Nanobody substitutions at a strand edge of CheW

An arginine stands out from a strand of the target, with a glutamate beside it and valines on either side of the pair. The target is CheW from Spirochaetota, an adaptor protein of bacterial chemotaxis, and the binder is a nanobody. Nothing here is measured at the bench: the structures are modelled, and every outcome is computed from them.

Target sequence: MGHNNQYLTFRLEDEQYAVSVYSVREVLEYAPITRLPQTAAYLKGVINLRGVGIPVIDLRTKFGMPEVPVTKDTSIIVLDITGREGLLIIGALADSVQEVIELEARDIEPAPRFGNNLAVEYIQGIGKKDGKFIIILNMDKILSTDDVIDISHLDTQGTQIPISESTT

Starting nanobody: EVQLVESGGGVVQPGGSLRLSCAASGSIFTALISAWYRQAPGKQRELVALIYLNGSTESADSVKGRFTISRVNAKDTVYLQMNSLRPEDTALYYCYMRILRSGKLERYWGQGTLVTVSS

Predicted structure:
Amino acid sequence: MGHNNQYLTFRLEDEQYAVSVYSVREVLEYAPITRLPQTAAYLKGVINLRGVGIPVIDLRTKFGMPEVPVTKDTSIIVLDITGREGLLIIGALADSVQEVIELEARDIEPAPRFGNNLAVEYIQGIGKKDGKFIIILNMDKILSTDDVIDISHLDTQGTQIPISESTT
Amino acid sequence: EVQLVESGGGVVQPGGSLRLSCAASGSIFTALISAWYRQAPGKQRELVALIYLNGSTESADSVKGRFTISRVNAKDTVYLQMNSLRPEDTALYYCYMRILRSGKLERYWGQGTLVTVSS
């Protein structure tokens, strides 16, 4: 049993998801997002995190789910994404964040094969805890090469992002 | 109800070292971010160092290379190793944690531990 078996759980709609703690920097309460013109729908904009602009994506939109209004439970999971072009730090919107759990390899089943291989590429597996299924995501695979290029092309001159200090 | 208790402060000569500890107690929780802040007389409280959920760390430029934040058993104890101390490091040092408990994000501050650097 190693420390790499820890996962942060969160909810989108009625489903429970998880991501390896290794990929997670922090979790924030929802903060106002500065929208950017002419960007992909899933790219909600940027937030100011301690003076640094962090792009924020909407996982619901990325997964083809309907958008929902922000609530008091809406959270931003700040993630380290490792790809071909190095480390990218992004925020991901979640309906709520729940807990950190441990899942042993024996508690994780391979993703079901329904003939849609594109849909399962970023699903690492299906965990089970306390009678509930948990969809485990590989966040390094959630963004396509085109997505990373789009996010990397954000105009750094647009760092005129309003400075709001919400992180204490 | 989570409580943060700092210890390890004291009086030390310039060039000396101190190790601050922050013990957390209370209900089961997950520390999402742990940090040390400090406040010198007449100044605003400022971030000194922080450690993220994935273990990555950051520190203020003024202490970079001299102070190191770490933790052991991530839920329980956070440390600040302070080396090559200078008189301008004199301040009340606060432990801070943002935690996840029962699906809620909560913030806690310790009461502070005084560090005095003087000859």

Numbering runs sequentially along each chain, not by an antibody scheme. The arginine is the target's Arg25. In the starting model, the binder's CDR2 lies against it, with Leu53 and Asn54 pairing backbone to backbone with Arg25 and Val24, and Glu58 supplying a salt bridge. CDR3 spans the target's Val27, Glu29 and Val97 to Glu99 and reaches its last residue, Thr168, while CDR1 touches Val27 and Val100. Each step alters the baseline, the best design so far.

Step 1. Consider R98L with L100Y, both in CDR3. Predicted affinity falls far below that of the baseline. The binder's Arg98 had hydrogen-bonded to the backbone of the target's Thr168, and its Leu100 had rested on Val97, Gln98 and Glu99. The variant cannot be placed reliably. Leucine cannot make that hydrogen bond and tyrosine may crowd the strand, but the two effects cannot be separated.

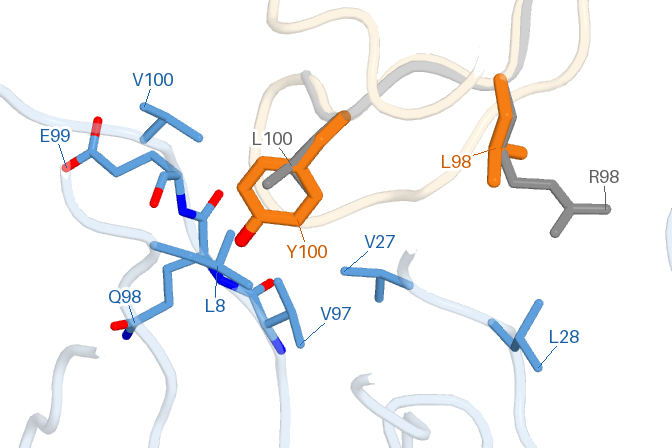
L100Y and R98L overlaid on the baseline pose near the target's Val27, Leu28 and Val97 to Val100, with old side chains gray, new ones orange and target residues blue. Throughout, dashed lines are the polar contacts of just the one model drawn; the text follows the consensus of the predictions, so the two can differ.

Step 2. Checked in silico, S102A in CDR3 looks like a wash. Neither serine nor alanine holds a steady contact with the target. Nearby, the binder's Gly103 loses its backbone bond to Gln98 and its Lys104 approaches the target's Lys72, at no evident net cost. The baseline keeps serine.

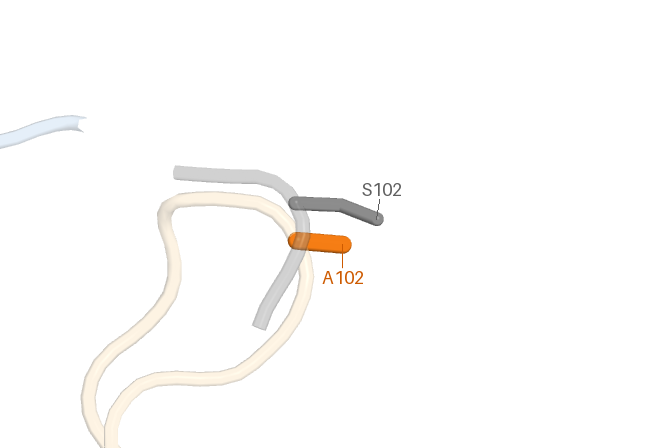
S102A, with no target residue close enough to be drawn.

Step 3. The complex bearing T30F in CDR1 and L105Y in CDR3 is predicted to be looser than the baseline. Phe30 keeps threonine's contact with the target's Val100 and adds Gln6. Tyr105 keeps leucine's contacts with Val27 and Glu29, leans on Leu28, and hydrogen-bonds to the Leu28 backbone and to Ser75. Yet the binder's Leu100 leaves Glu99. The added contacts do not explain the decline, though the larger rings may disturb how the loops sit.

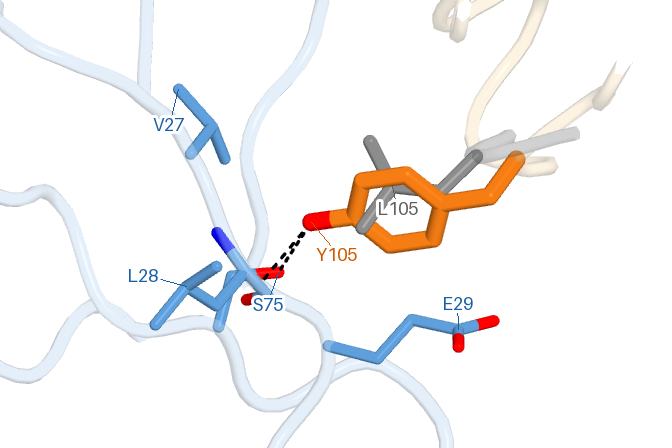
L105Y beside the target's Val27, Leu28, Glu29 and Ser75.

Step 4. Take Y96T, at the base of CDR3. Modelled affinity drops sharply. Tyr96 only grazes the target's Thr168, but with threonine that contact goes, the pose shifts, and the binder's Arg107 loses its salt bridge to Glu29. The ring probably does more by supporting CDR3 than by touching the target.

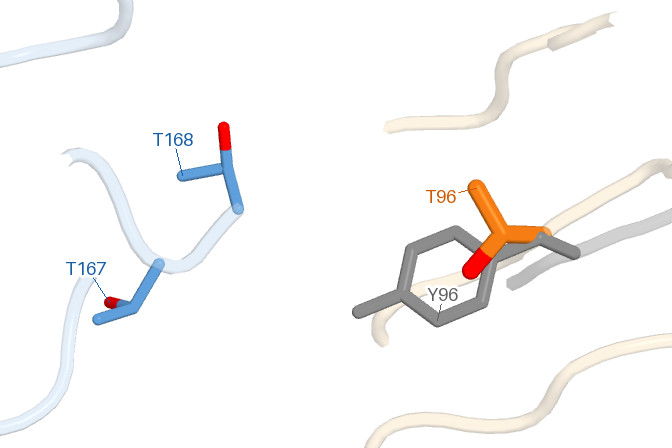
Y96T near the target's Thr167 and Thr168.

Step 5. In silico, Y96M looks like a downgrade. Methionine also has no steady hold on the target, and Arg107 again leaves Glu29, although the binder's Arg98 now takes up that salt bridge. The loss is smaller than with threonine, which suggests that a longer side chain replaces some of the ring's support. Tyr96 stays.

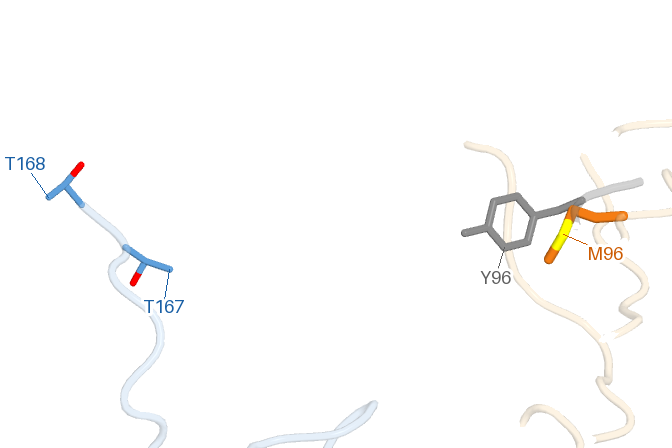
Y96M near the target's Thr167 and Thr168.

Step 6. With Y52Q and L53N in CDR2, plus R98L, the complex is likely to be far looser, by prediction, than the baseline. The binder's Tyr52 had covered Arg25 and Glu26 and hydrogen-bonded to the target's Arg50, Leu53 had nestled against Val21 and Val24, and Arg98 had held the Thr168 backbone. No dependable pose remains. R98L recurs from step 1, which makes it a suspect, but CDR2 also loses much nonpolar surface.

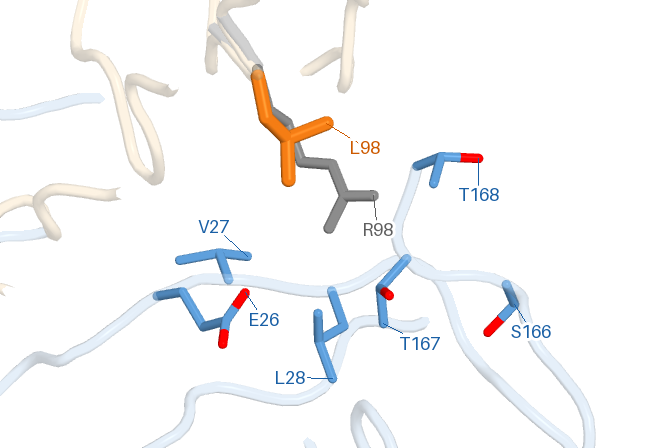
R98L overlaid on the baseline pose, near the target's Glu26 to Leu28 and Ser166 to Thr168.

Step 7. Consider L53H alone. Predicted affinity is greatly reduced, and the model finds no settled placement. Leucine had tucked against the target's Val21 and Val24 while its backbone paired with Arg25. A flat, polar imidazole probably suits those valines poorly and may unseat the backbone pairing as well.

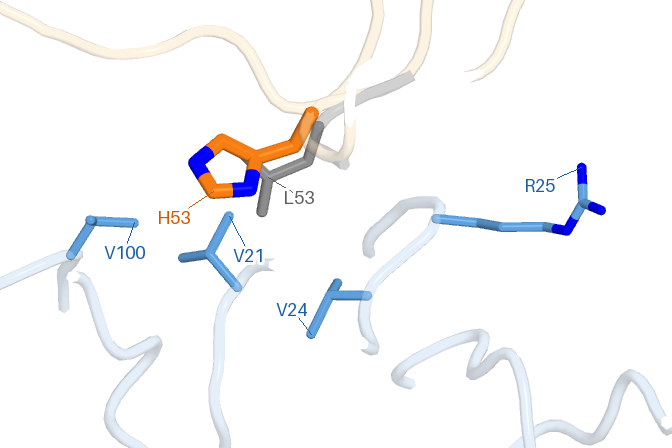
L53H overlaid on the baseline pose, among the target's Val21, Val24, Arg25 and Val100.

Step 8. Computationally, G103K in CDR3 comes out about even with the baseline. Glycine's backbone bond to the target's Gln98 gives way to a lysine that lies along Gln98 and hydrogen-bonds to it. One contact seems to stand in for the other, and glycine is retained.

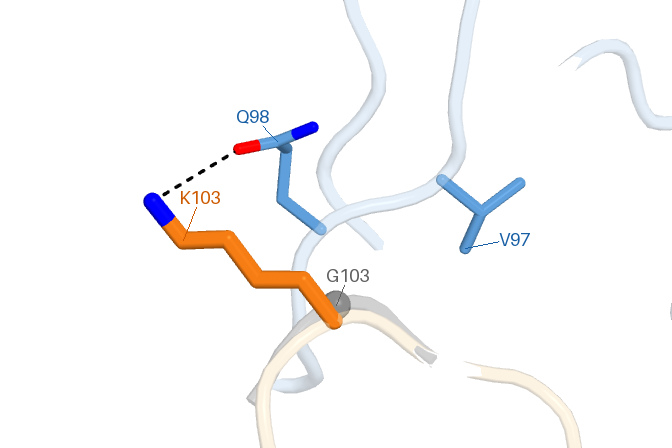
G103K beside the target's Val97 and Gln98.

Step 9. The complex bearing I33L in CDR1 is predicted to be tighter than the baseline. Isoleucine had only brushed the target's Glu26 and Arg50, whereas leucine sits properly against Glu26. Moving the branch one carbon outward probably helps it reach the aliphatic part of the glutamate. Leu33 joins the baseline.

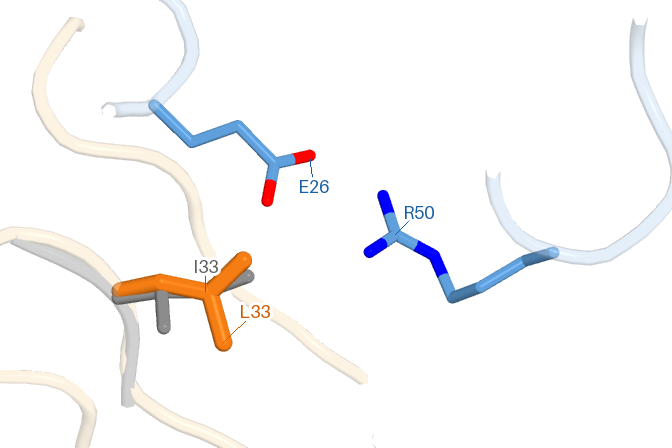
I33L next to the target's Glu26 and Arg50.

Step 10. Take L50D with N54S, both in CDR2. Expected affinity falls steeply. The binder's Leu50 had leaned on the target's Arg50, and aspartate turns that into a salt bridge. Asn54, however, had hydrogen-bonded to Asp80 and to the backbones of Tyr22 and Val24, and serine keeps only a contact with Tyr22. The binder's Tyr52 gains a bond to Arg25, while its Tyr96 and Arg98 release Thr168. Loss of the asparagine network is a plausible cause, though Asp50 may contribute.

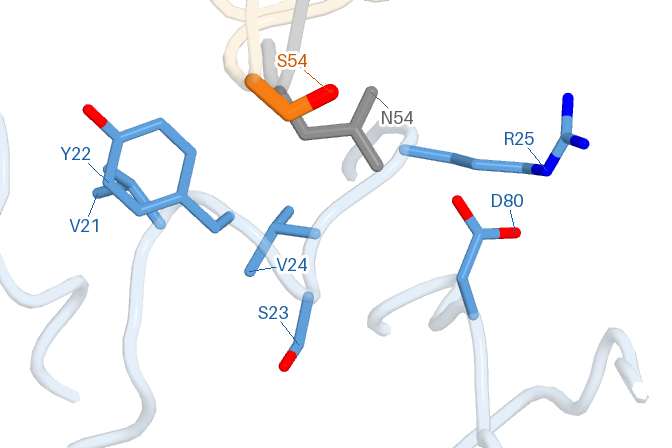
N54S among the target's Val21 to Arg25 and Asp80.

Step 11. Modelled on its own, L100I looks neutral. Isoleucine keeps leucine's contacts with the target's Val97 and Gln98 but misses Glu99, and the binder's Arg98 loses its bond to the Thr168 backbone. Either aliphatic shape appears to serve, and that bond is apparently dispensable here. The baseline keeps leucine.

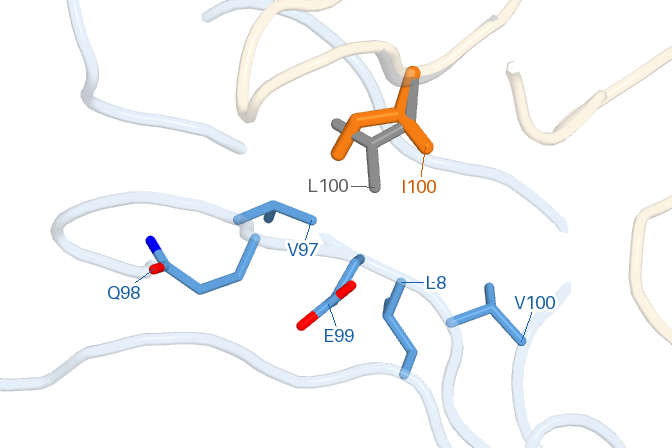
L100I near the target's Leu8 and Val97 to Val100.

Step 12. The complex with S56G in CDR2 and L105I in CDR3 is computed to be tighter than the baseline. Glycine gives up serine's slight touch on the target's Arg25, and isoleucine keeps Leu28 and Glu29 while leaving Val27. The gains lie elsewhere: the binder's Arg98 settles against Leu28 and bonds to the Val27 backbone, and Tyr52 moves its hydrogen bond from the target's Arg50 to Arg25. Either substitution might allow this reseating, and both are carried forward.

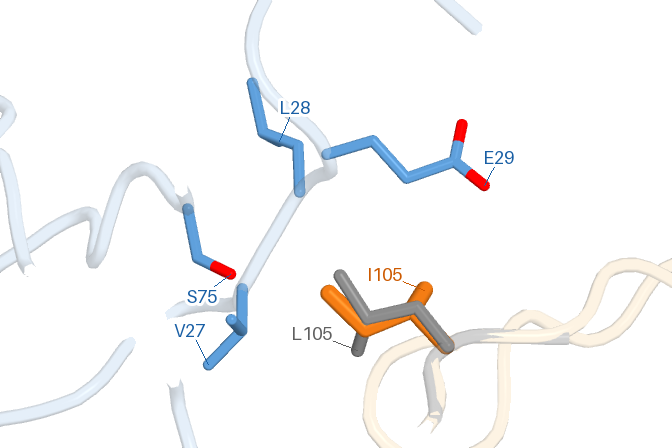
L105I beside the target's Val27, Leu28, Glu29 and Ser75.

Step 13. Consider T30D and L32G in CDR1 together with L53I. Predicted affinity rises. Asp30 keeps threonine's contact with the target's Val100, adds a hydrogen bond to its backbone, and touches Glu99 despite their like charges. Gly32 gives up leucine's contact with Val27. Ile53 leaves Val21 to lie along Val24, Arg25 and Glu26, with the backbone pairing intact, as suits a β-branched residue that favors strands. The binder's Tyr96 bonds to Thr168 and Gly103 to Gln98, while Tyr52 leaves Glu26 and Arg98 loses its Val27 bond. All three substitutions enter the baseline, with the credit undivided.

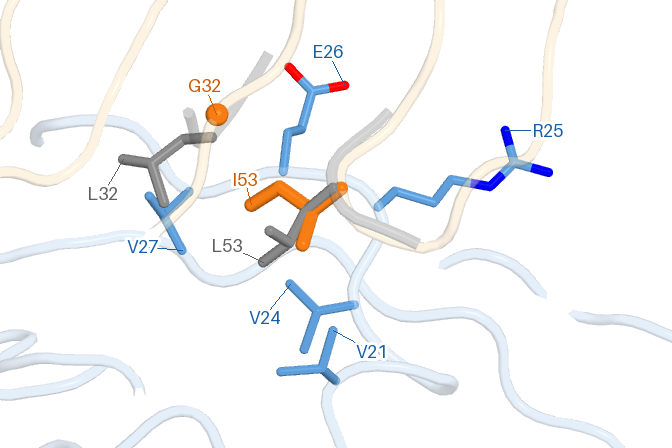
L53I and L32G near the target's Val21 and Val24 to Val27.

Step 14. In silico, N54L with G103L looks like a severe downgrade. The variant has no trustworthy pose. Leucine is close to asparagine in size but lacks the amide to bond with the target's Asp80 and nearby backbone. Gly103 had paired with Gln98, but that position accepted lysine earlier, so suspicion falls more on Leu54.

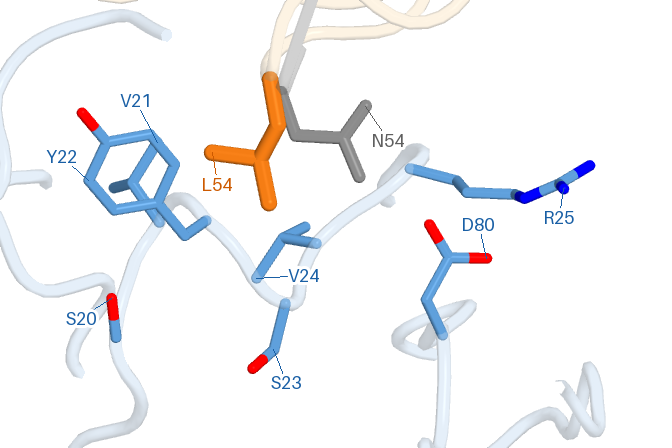
N54L overlaid on the baseline pose, among the target's Ser20 to Arg25 and Asp80.

Step 15. The complex bearing L50R is predicted to be about as tight as the baseline. Like leucine, the new arginine lies against the target's Arg50, now bringing like charges together. The binder's Tyr37 gains a bond to the Thr167 backbone and Tyr52 one to the target's Arg50, while Glu58 loses its salt bridge to Arg25 and Arg107 its bond to Thr168. These changes seem to cancel, and Leu50 stays.

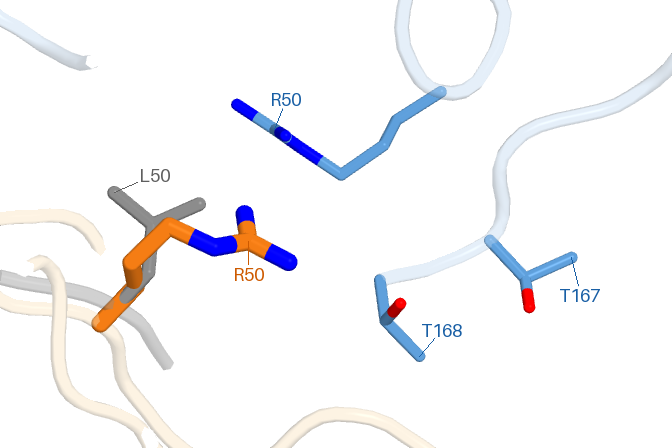
L50R near the target's Arg50, Thr167 and Thr168.

Step 16. Take Y52N, N54A and L100Y together. Modelled affinity is far lower. Asn52 still touches the target's Arg25 but lacks tyrosine's hydrogen bond. Ala54 keeps the Tyr22 contact and the backbone pairing with Val24, without asparagine's other bonds. Tyr100 leaves Glu99 for Val27, bonding to its backbone. The pose shifts and the binder's Asp30 loses Glu99 and its bond to Val100, while Ile53 reaches Val21 and Glu58 bridges to the target's Arg50. A weakened CDR2 anchor could explain this, as could the bulk at position 100.

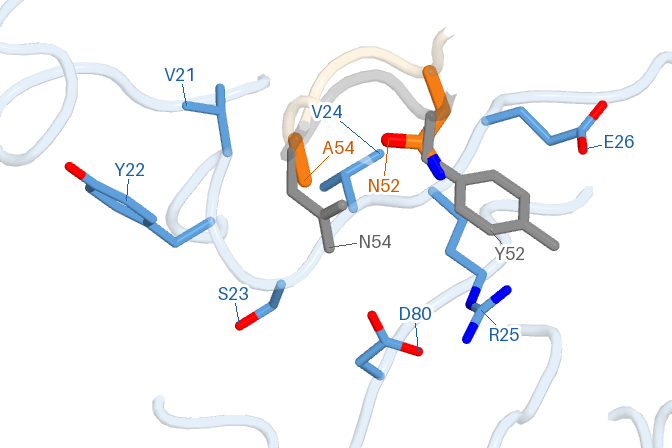
N54A and Y52N beside the target's Val21 to Glu26 and Asp80.

Step 17. Checked computationally, Y52N with N54E looks much worse than the baseline. The model offers no reliable pose. The binder gives up the ring that lay on the target's Arg25, and the amide that bonded to Asp80 becomes a carboxylate that would probably repel it. Both are plausible causes.

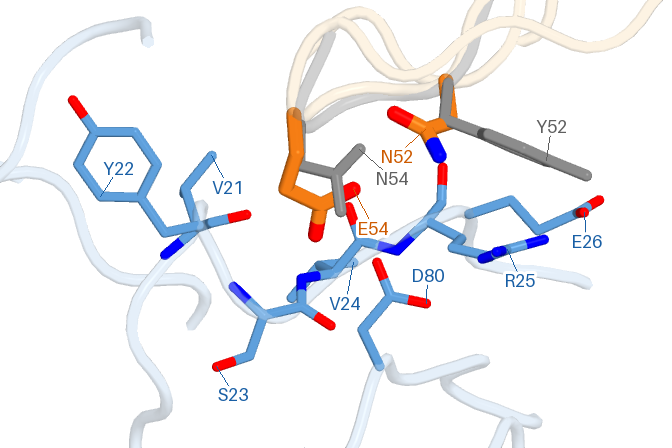
N54E and Y52N overlaid on the baseline pose, beside the target's Val21 to Glu26 and Asp80.

Step 18. The complex with D30I, Y52F and I53K is expected to be far looser than the baseline. Ile30 loses aspartate's hold on the target's Glu99 and Val100. Phe52 covers Arg25 and Glu26 but has no hydroxyl for the bond to Arg25. Lys53 keeps the backbone pairing without isoleucine's side-chain contacts. As the pose shifts, the binder's Leu33 leaves Glu26, and Asn54 and Tyr96 lose their bonds to Tyr22 and Thr168. The cause cannot be assigned, though lysine, like histidine earlier, puts a polar group where aliphatic residues have fared well.

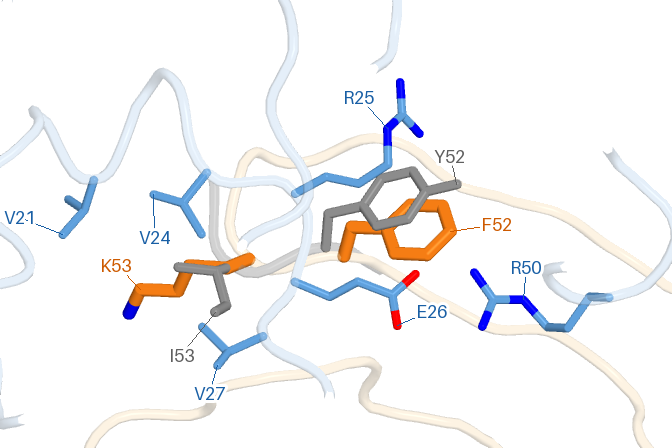
I53K and Y52F near the target's Val21, Val24 to Val27 and Arg50.

The best design is the baseline from step 13, carrying T30D, L32G, I33L, L53I, S56G and L105I. Its interface is modelled with confidence, and it is predicted to bind far better than the starting nanobody.

Final nanobody: EVQLVESGGGVVQPGGSLRLSCAASGSIFDAGLSAWYRQAPGKQRELVALIYINGGTESADSVKGRFTISRVNAKDTVYLQMNSLRPEDTALYYCYMRILRSGKIERYWGQGTLVTVSS

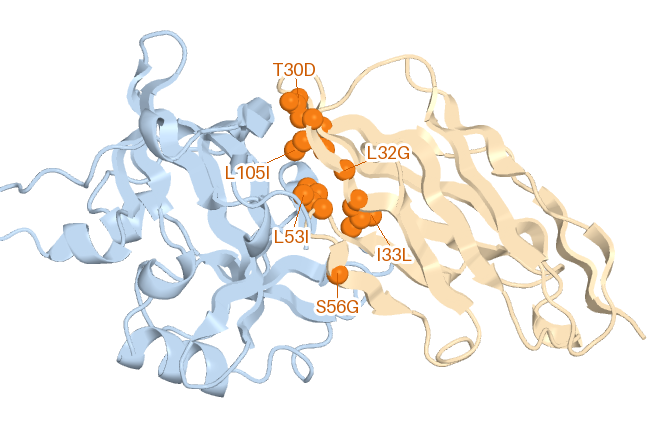
The whole final complex, with the target pale blue, the binder pale orange and the side chains that differ from the start as orange spheres.

The predictions favor a binder whose CDR2 pairs with the target's backbone at Val24 and Arg25. That calls for an aliphatic side chain at binder position 53, an asparagine amide at 54 facing Asp80 and the Tyr22 and Val24 backbone, and tyrosine at 52 against Arg25. Every variant altering position 52 or 54 is predicted to be far worse, though neither position is ever changed alone. In CDR1, leucine at 33 is favored over isoleucine against Glu26, and the best design has aspartate at 30 bonding to the Val100 backbone.

In CDR3, the models favor tyrosine at 96, aliphatic residues at 100 and 105, and the arginines at 98 and 107, which end up in salt bridges with the target's Glu26 and Glu29. Their bonds to Thr168 deserve some caution, since chain ends are often mobile. Positions 50, 102 and 103 show some tolerance. The predictions argue against polar or charged side chains at 53 and against removing the ring at 96. Less directly, they disfavor leucine at 98 and bulky aromatics at 30, 100 and 105, even where these add contacts.